Mutating a minibinder against an MCBG-like protein

A phenylalanine stood out from a loop of the target, an MCBG-like protein from the Bacteroidota/Chlorobiota group, in a site that also offered aliphatic and acidic side chains. A 68-residue minibinder was modelled against this surface. All structures and outcomes here came from comparing computed predictions, and none was measured.

Target sequence: MENQIEEQVFNNKNLLNYSFANSYESCQFTNCNFSTGNLKGILFIDCEFEECDLSNVNLDHTSFQNCNFKACKMMGLLFNNCEPFAFSISVNQCILNHSSFFGMKLNKTLFQHSKLMEVDFSSAYLSHSKFLNSDLFGAVFQNTNLTKADFSSAQNYIIDPENNKLKGAKFSLDQVSGLLNKYQIIID

Starting binder sequence: MRIIFENKKDKVYVMVSYDENGKPRKARILYMDDEGNVYKSFVTEKAEEIVELAKKDPNFRIKLVRFR

Computed backbone of the complex, before any changes:
């Protein structure tokens, strides 16, 4: 029956098959297991997730407004199925491998200290986004707006400069060869 | 239930939650930039006053957003 939950803390919960409220505002989830569960249509506003497992959760029409994830497992998530209105997340020390942000508006989004292996960023808007100390091995950037995005501490990216908007983007010298992969040149 | 009043001209959105009796309970006012990012927001429990102001302003329209 609870329509809206505010300012609550959930510690060490197994939330698989949990009967969620319609919305959570200013809530903290610590060491909670959501994996393979269903968050369809649930609204999260100003929520913190720490040490949670959200891998393979159904995000159809889930809304994340100003939500922060720290030390979370977030593998196989289709964020592009989320409600787009006011969507905003930040991730720190998270594993997002195999997740999708296809076609999403992610301008100014912060990914830090995270594993983003094989994440789909195709058609996304990532202007002024930051990929601080993050591993992008196998991540896909196709027709992606990366204007002024910061890759200066990111690793293992392959980004075709002729197929992405890169004006003003920052790259480190030791990783910038990831922009040249399509040319099949040899760099010693 | 949440209802969103949208002012596209000024890029201001008012998200209103309602209690079990259908009375406005809380309003969250969101300011968005040209890219749709929220750059400032306010929360108030004076939701009835905010709803009345939004209904009187011809630039505000109801935006349907699906929540559970």
């Amino acid at each position: 029956m609870e329509n809206q939950i505010e300012e609550q803390v959930f510690n060490n919960k197994n939330l698989l098959n949990y009967s969620f409220a319609n919305s959570y505002e200013s809530c903290q989830f610590t060491n909670c297991n959501f994996s393979t569960g269903n968050l369809k249509g649930i609204l999260f506003i100003d929520c913190e997730f720490e040490e949670c497992d959200l891998s393979n959760v159904n995000l159809d029409h889930t809304s994340f407004q100003n939500c922060n994830f720290k030390a979370c497992k977030m593998m196989g998530l289709l964020f592009n199925n989320c409600e787009p209105f006011a969507f905003s997340i930040s991730v720190n020390q998270c594993i997002l491998n195999h997740s999708s942000f296809f076609g999403m508006k992610l301008n100014k989004t912060l990914f830090q200290h995270s594993k983003l292996m094989e994440v789909d960023f195709s058609s996304a808007y990532l202007s002024h986004s930051k990929f601080l100390n993050s591993d992008l091995f196998g991540a896909v950037f196709q027709n992606t707006n990366l204007t002024k995005a910061d890759f200066s501490s990111a690793q293992n990216y392959i980004i075709d400069p002729e197929n992405n908007k890169l004006k003003g983007a920052k790259f480190s010298l030791d990783q910038v060869s990831g922009l040249l992969n399509k040319y099949q040149i040899i760099i010693d | 239930m949440r209802i969103i009043f949208e002012n596209k001209k000024d890029k201001v959105y008012v998200m209103v939650s309602y209690d079990e009796n259908g009375k406005p309970r809380k309003a969250r006012i969101l300011y968005m930039d040209d890219e749709g990012n929220v750059y400032k927001s306010f929360v108030t429990e004076k939701a009835e006053e905010i709803v009345e102001l939004a209904k009187k302003d011809p630039n505000f329209r109801i935006k349907l957003v699906r929540f559970r």

At the start, binder residues I4, Y13, L30, M32 and K63 surrounded that phenylalanine, target F85. On the binder's third strand, R25, K26 and R28 faced the target's acidic E6, E25 and D46. Each candidate was made from, and compared with, the best design so far, called the incumbent.

1. The R2Y, M15Q, V38A mutant was predicted to bind less avidly than the incumbent. On the binder's first strand, Y2 still touched target L43 but lost arginine's hydrogen bond to S23 and salt bridge to E25. Binder Q15 gained a hydrogen bond to target Q65, while A38 gave up a faint contact with A86. No single mutation could be blamed, and the starting design stayed.

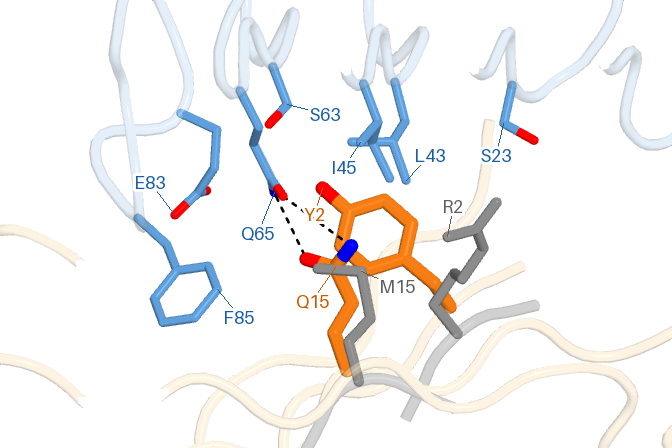
R2Y and M15Q are shown with old side chains in gray, new ones in orange and target residues, including S23, L43 and Q65, in blue. Here and below, any dashes link polar atoms that lie close in one sampled model; the text counts only contacts that most of the models share.

2. M15Q, R25K and F67L, placed in the incumbent, seemed highly unfavorable to predicted binding. Binder Q15 again bonded to target Q65, but K25 lost arginine's links to target Q4 and E6, suggesting that charge alone could not replace the longer, branched side chain. In the binder's tail, L67 surrendered phenylalanine's packing against target L43 and S63.

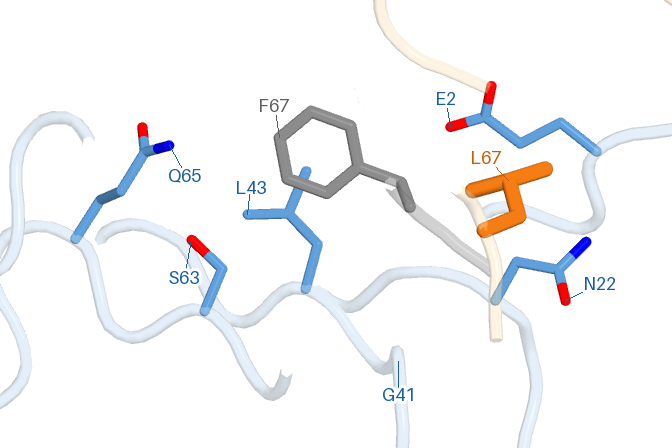
F67L is shown with target G41, L43 and S63.

3. The complex with the binder bearing M1Y, R28Y and E35Q was predicted to be far looser than the incumbent's. No reliable placement emerged, so only the old contacts offered clues. Binder M1 had made no lasting contact, E35 had met target N107 and S127, and R28 had paired with target E25 and D46. Neutral tyrosine could not supply those salt bridges, a plausible cost.

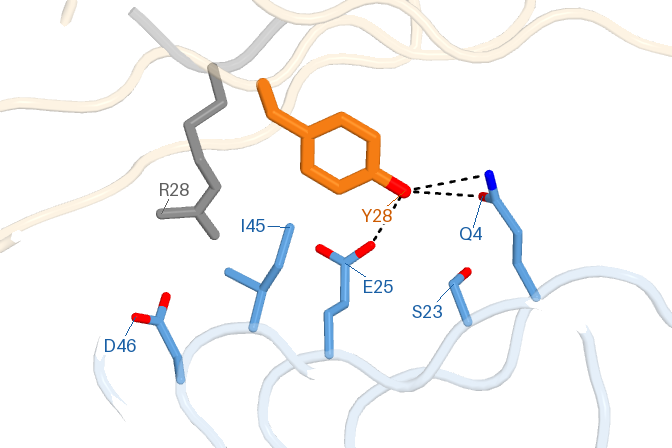
R28Y is shown with target E25, I45 and D46.

4. The M15L, R66S, F67N variant's modelled engagement with the target faded sharply, and its position was uncertain. Binder M15 had only grazed the target, whereas R66 had rested on target H61, and F67 on L43 and S63. Small polar replacements may have left the binder's tail too little surface for packing.

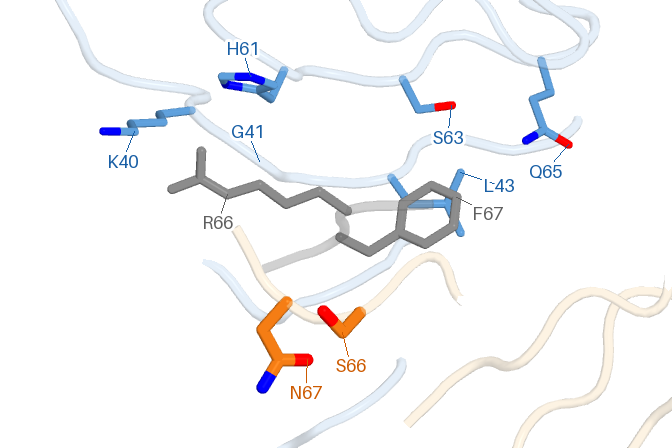
F67N and R66S are laid onto the incumbent's pose, near target L43, H61 and S63.

5. With R2N, E35V and N37H in place, the target was predicted to be engaged worse than by the incumbent. Binder N2, short and neutral, lost the bonds to target S23 and E25 and scarcely reached L43. In a binder loop, V35 stayed against target N107 but could not bond to S127, and H37 traded a hydrogen bond to the N107 backbone for contact with target K108.

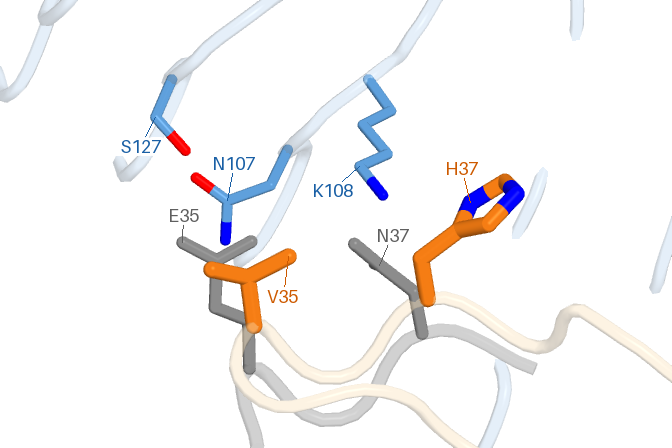
E35V and N37H are shown with target N107, K108 and S127.

6. The Y13M, R28K, F67L mutant was expected to bind far less avidly than the incumbent, and it could not be placed with confidence. The mutations removed the binder's rings from target F85 and L43, along with the arginine that had spanned target E25 and D46. Lysine preserved the charge, but perhaps not the geometry needed to reach both acids.

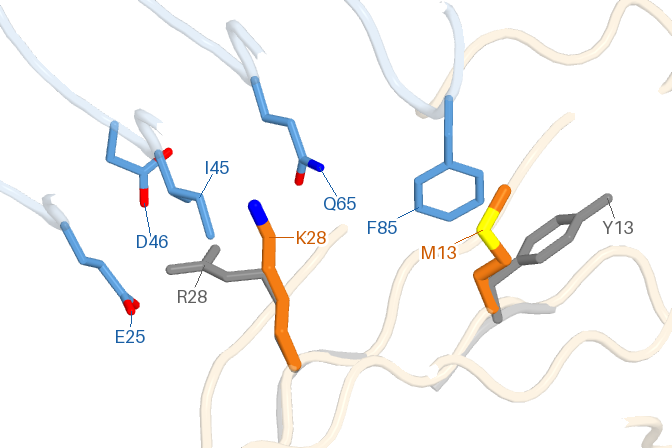
R28K and Y13M are laid onto the incumbent's pose, near target E25, D46 and F85.

7. R2Y, I4V and F67R, placed in the incumbent, appeared favorable to predicted binding. Binder Y2 kept only the contact with target L43, the smaller V4 still met F85, and R67 left L43 and S63 without finding a stable partner. Elsewhere, binder M15, R25 and L64 gained packing on target L43, Q4 and E83, respectively. The mutated residues' own contacts did not explain the gain, which may have come from this wider settling. All three mutations were carried forward.

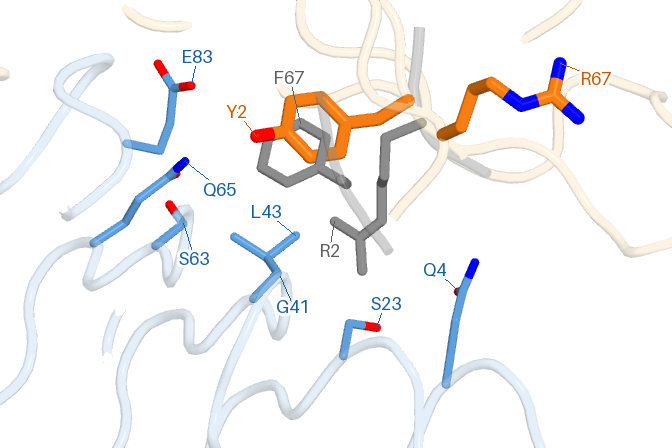
R2Y and F67R are shown with target S23, G41, L43 and S63.

8. The complex with the binder bearing R28L, E35V and R66L was computed to be much looser than the incumbent's, with no dependable arrangement. Binder R28 had formed salt bridges with target E25 and D46, R66 had paired with E83, and E35 had bonded to S127. Hydrophobic side chains were probably poor partners for these polar groups, though their separate effects were unknown.

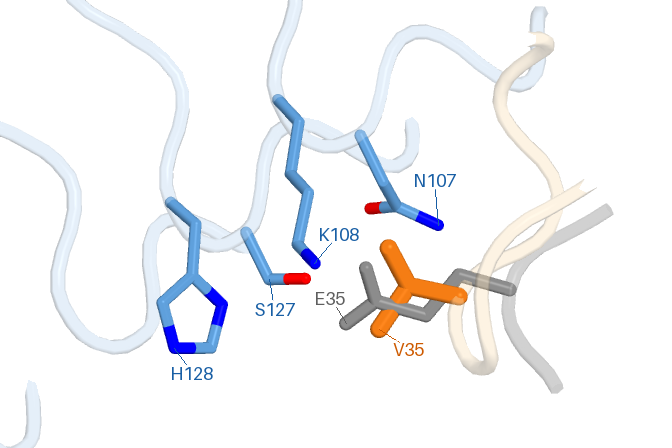
E35V is shown with target N107, K108, S127 and H128.

9. The N37P, R66F, R67F variant's predicted engagement with the target intensified. Binder P37 exchanged a hydrogen bond to the target backbone for packing on N107 and K108. Binder F66 lay against target E83, giving up the salt bridge there and the contact with H61, while the restored F67 covered target N22, G41 and L43. The binder also shifted, bringing its Y2 against target Q4 and into a hydrogen bond with S23. Closer fit may have outweighed the lost charge pairs, and this candidate became the incumbent.

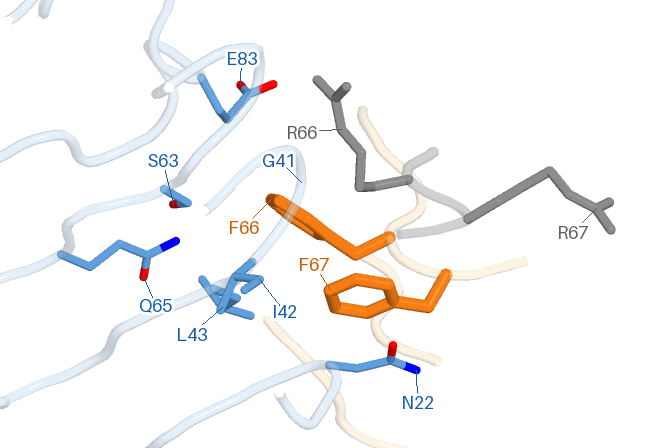
R66F and R67F are shown with target N22, G41, L43 and E83.

10. With R28M, L64Y and F67N in place, modelled binding was far worse than the incumbent's. Binder M28 retained packing on target I45 but lost the salt bridges to E25 and D46. Binder Y64 met target F85 as leucine had, and N67 bonded to the G41 backbone but left L43. The lost ion pairs and hydrophobic cover were both plausible causes.

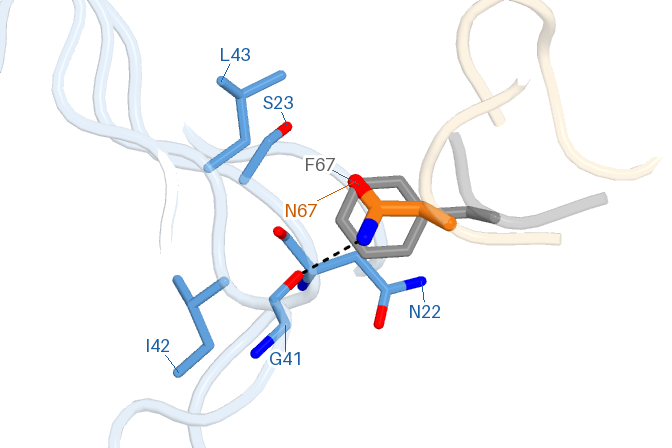
F67N is shown with target N22, G41 and L43.

11. The K63A, L64Y, F66V mutant was predicted to bind much less avidly than the incumbent. Along the binder's fifth strand, Y64 remained on target F85, but A63 no longer reached that ring and V66 fell short of target E83. Binder F67 also lost target N22 and G41. Lysine's long hydrocarbon stem can pack against a ring, so trimming it may have cost more than a charge.

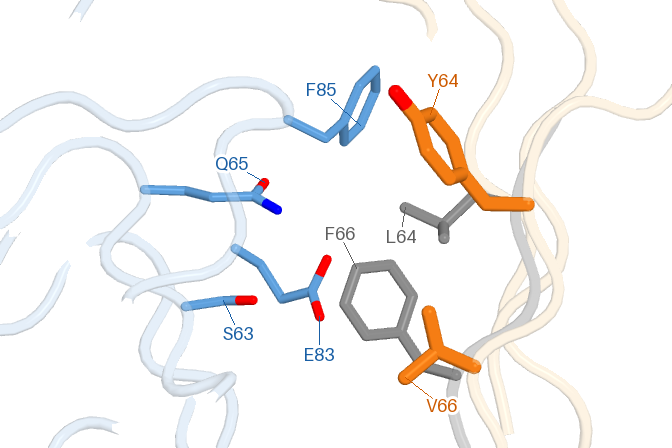
L64Y and F66V are shown with target E83 and F85.

12. Y2R, V4R and V38T, placed in the incumbent, seemed strongly unfavorable to computed binding. Binder R2 held target S23 and L43 but lost Q4, without recovering its original salt bridge. Binder R4 still met target F85, though it brought a charge into a largely hydrophobic cluster, possibly at a price. Binder T38 remained peripheral, and as the binder shifted, its M15 left target L43.

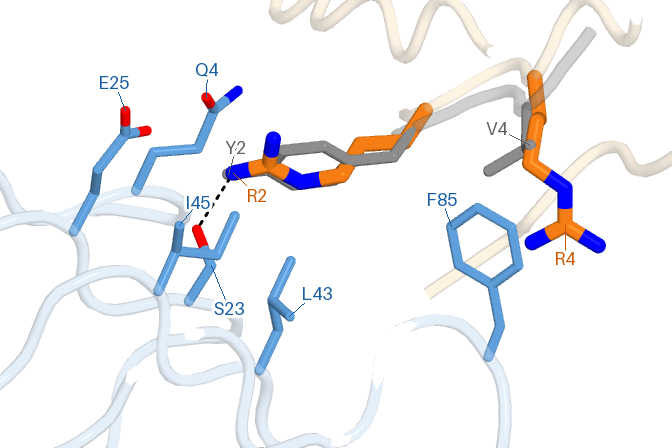
Y2R and V4R are shown with target Q4, S23, L43 and F85.

13. The complex with the binder bearing S17G, R25N and F66G was expected to be far looser than the incumbent's. None of the shortened residues held on to the target. Binder S17 had merely brushed target Q4, but R25 had bonded to Q4 and E6, and F66 had rested on E83. Binder Y2 also slipped from target Q4 and S23. Glycine may additionally have made the strands less stable.

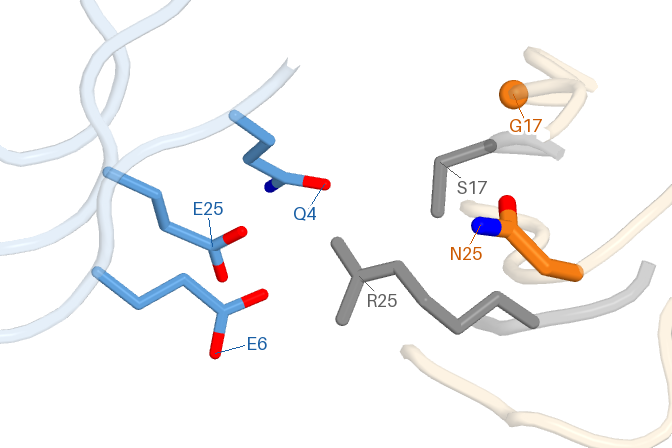
R25N and S17G are shown with target Q4, E6 and E25.

14. The Y13F, L64Q, F67Y variant's predicted engagement faded markedly. Binder F13 stayed on target F85, while Q64 left that ring to hydrogen-bond with target E83. Binder Y67 kept packing on target N22 and L43 and bonded to the backbone of N22 and G41. The contacts did not readily explain so large a drop, although new hydrogen bonds must always repay the cost of taking polar groups out of water.

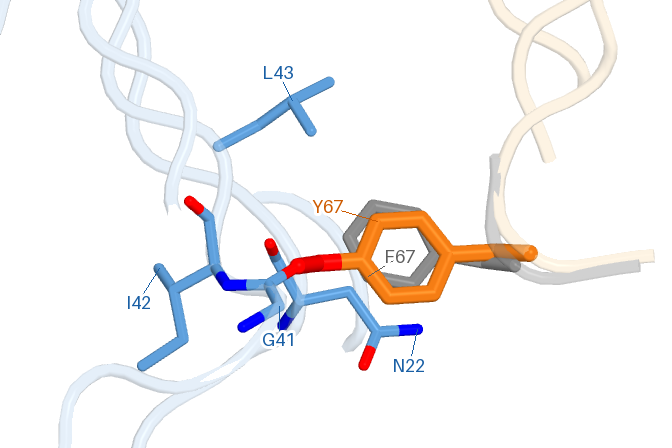
F67Y is shown with target N22, G41, I42 and L43.

15. With Y2F, Y18N and F66Y in place, the target was predicted to be engaged far worse than by the incumbent. Lacking the hydroxyl, binder F2 lost the hydrogen bond to target S23, as well as contact with Q4. Binder N18 preserved a backbone bond to target Q4, but Y66 only skimmed H61 and E83. Nearby, binder L64 left target F85 and F67 left N22 and G41, so the disturbance apparently spread.

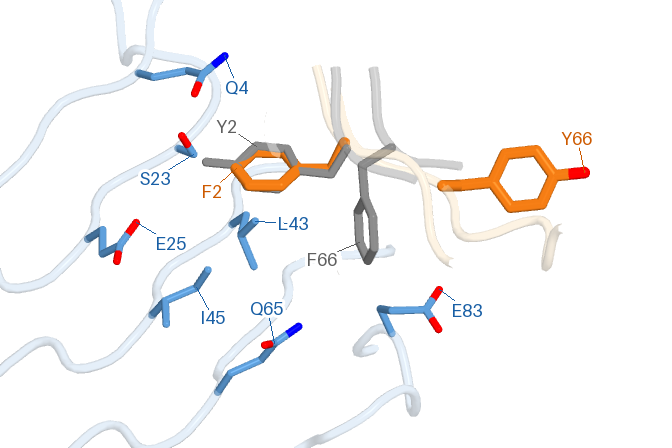
Y2F and F66Y are shown with target Q4, S23, L43 and E83.

16. The Y2F, Y13L, F66K mutant was expected to bind far less avidly than the incumbent, and no trustworthy pose was found. The binder had lost the tyrosine that bonded to target S23 and the rings that met target F85 and E83. Lysine could in principle have paired with E83, but it did not rescue this combination.

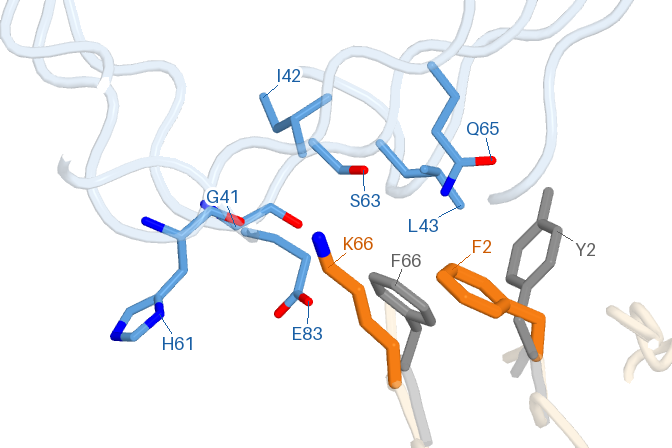
Y2F and F66K are laid onto the incumbent's pose, near target L43, H61 and E83.

17. Y2Q, R25N and F67L, placed in the incumbent, appeared very unfavorable to predicted binding. Binder Q2 kept target L43 but lost Q4 and S23, N25 no longer reached target Q4 or E6, and L67 let go of N22, G41 and L43. Binder R68 picked up contact with target N22, apparently too little to make up for the smaller side chains.

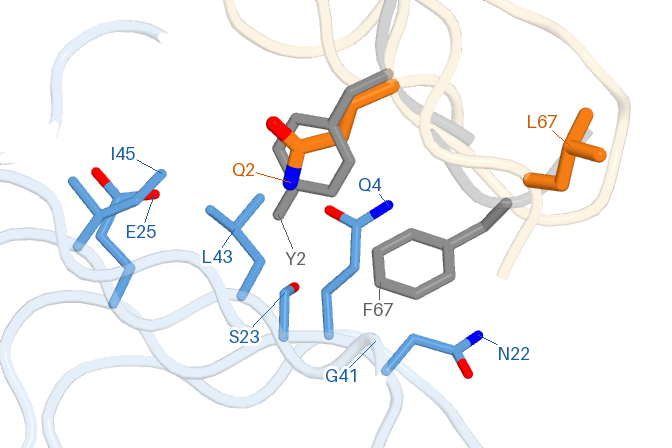
Y2Q and F67L are shown with target Q4, N22, S23, G41 and L43.

The best design overall was candidate 9, predicted to bind far better than the start and modelled with a confident interface. It carried R2Y, I4V, N37P and R66F, with position 67 returned to phenylalanine.

Final binder sequence: MYIVFENKKDKVYVMVSYDENGKPRKARILYMDDEGPVYKSFVTEKAEEIVELAKKDPNFRIKLVFFR

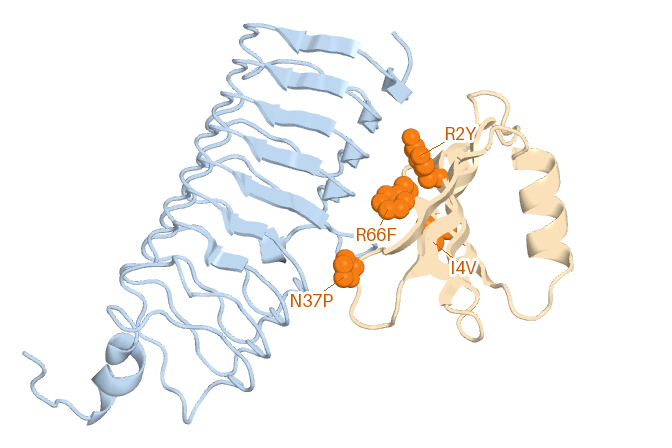
The final complex is shown with the target in pale blue, the binder in pale orange and side chains that differ from the start as orange spheres.

The predictions favored a binder that enclosed target F85 in nonpolar surface, supplied here by V4, Y13, L30, M32, L64 and presumably the stem of K63. They also favored long basic side chains, binder R25, K26 and R28, opposite target E6, E25 and D46. Every candidate that replaced either arginine fared far worse, even with lysine. Because mutations always came in groups, these and the other preferences for single positions remained inferences.

Around that center, the favored design used tyrosine at binder position 2 to combine packing on target L43 with a hydrogen bond to S23. It set binder P37 against target N107 and K108, F66 against E83, and F67 over N22, G41 and L43. Arginine at binder position 67 appeared in one improved candidate, whereas leucine, asparagine and tyrosine there appeared only in much poorer ones. The predictions argued against combinations that neutralized the basic strand, stripped bulk from binder positions 63 and 66, or exchanged packing on target F85 and L43 for extra hydrogen bonds.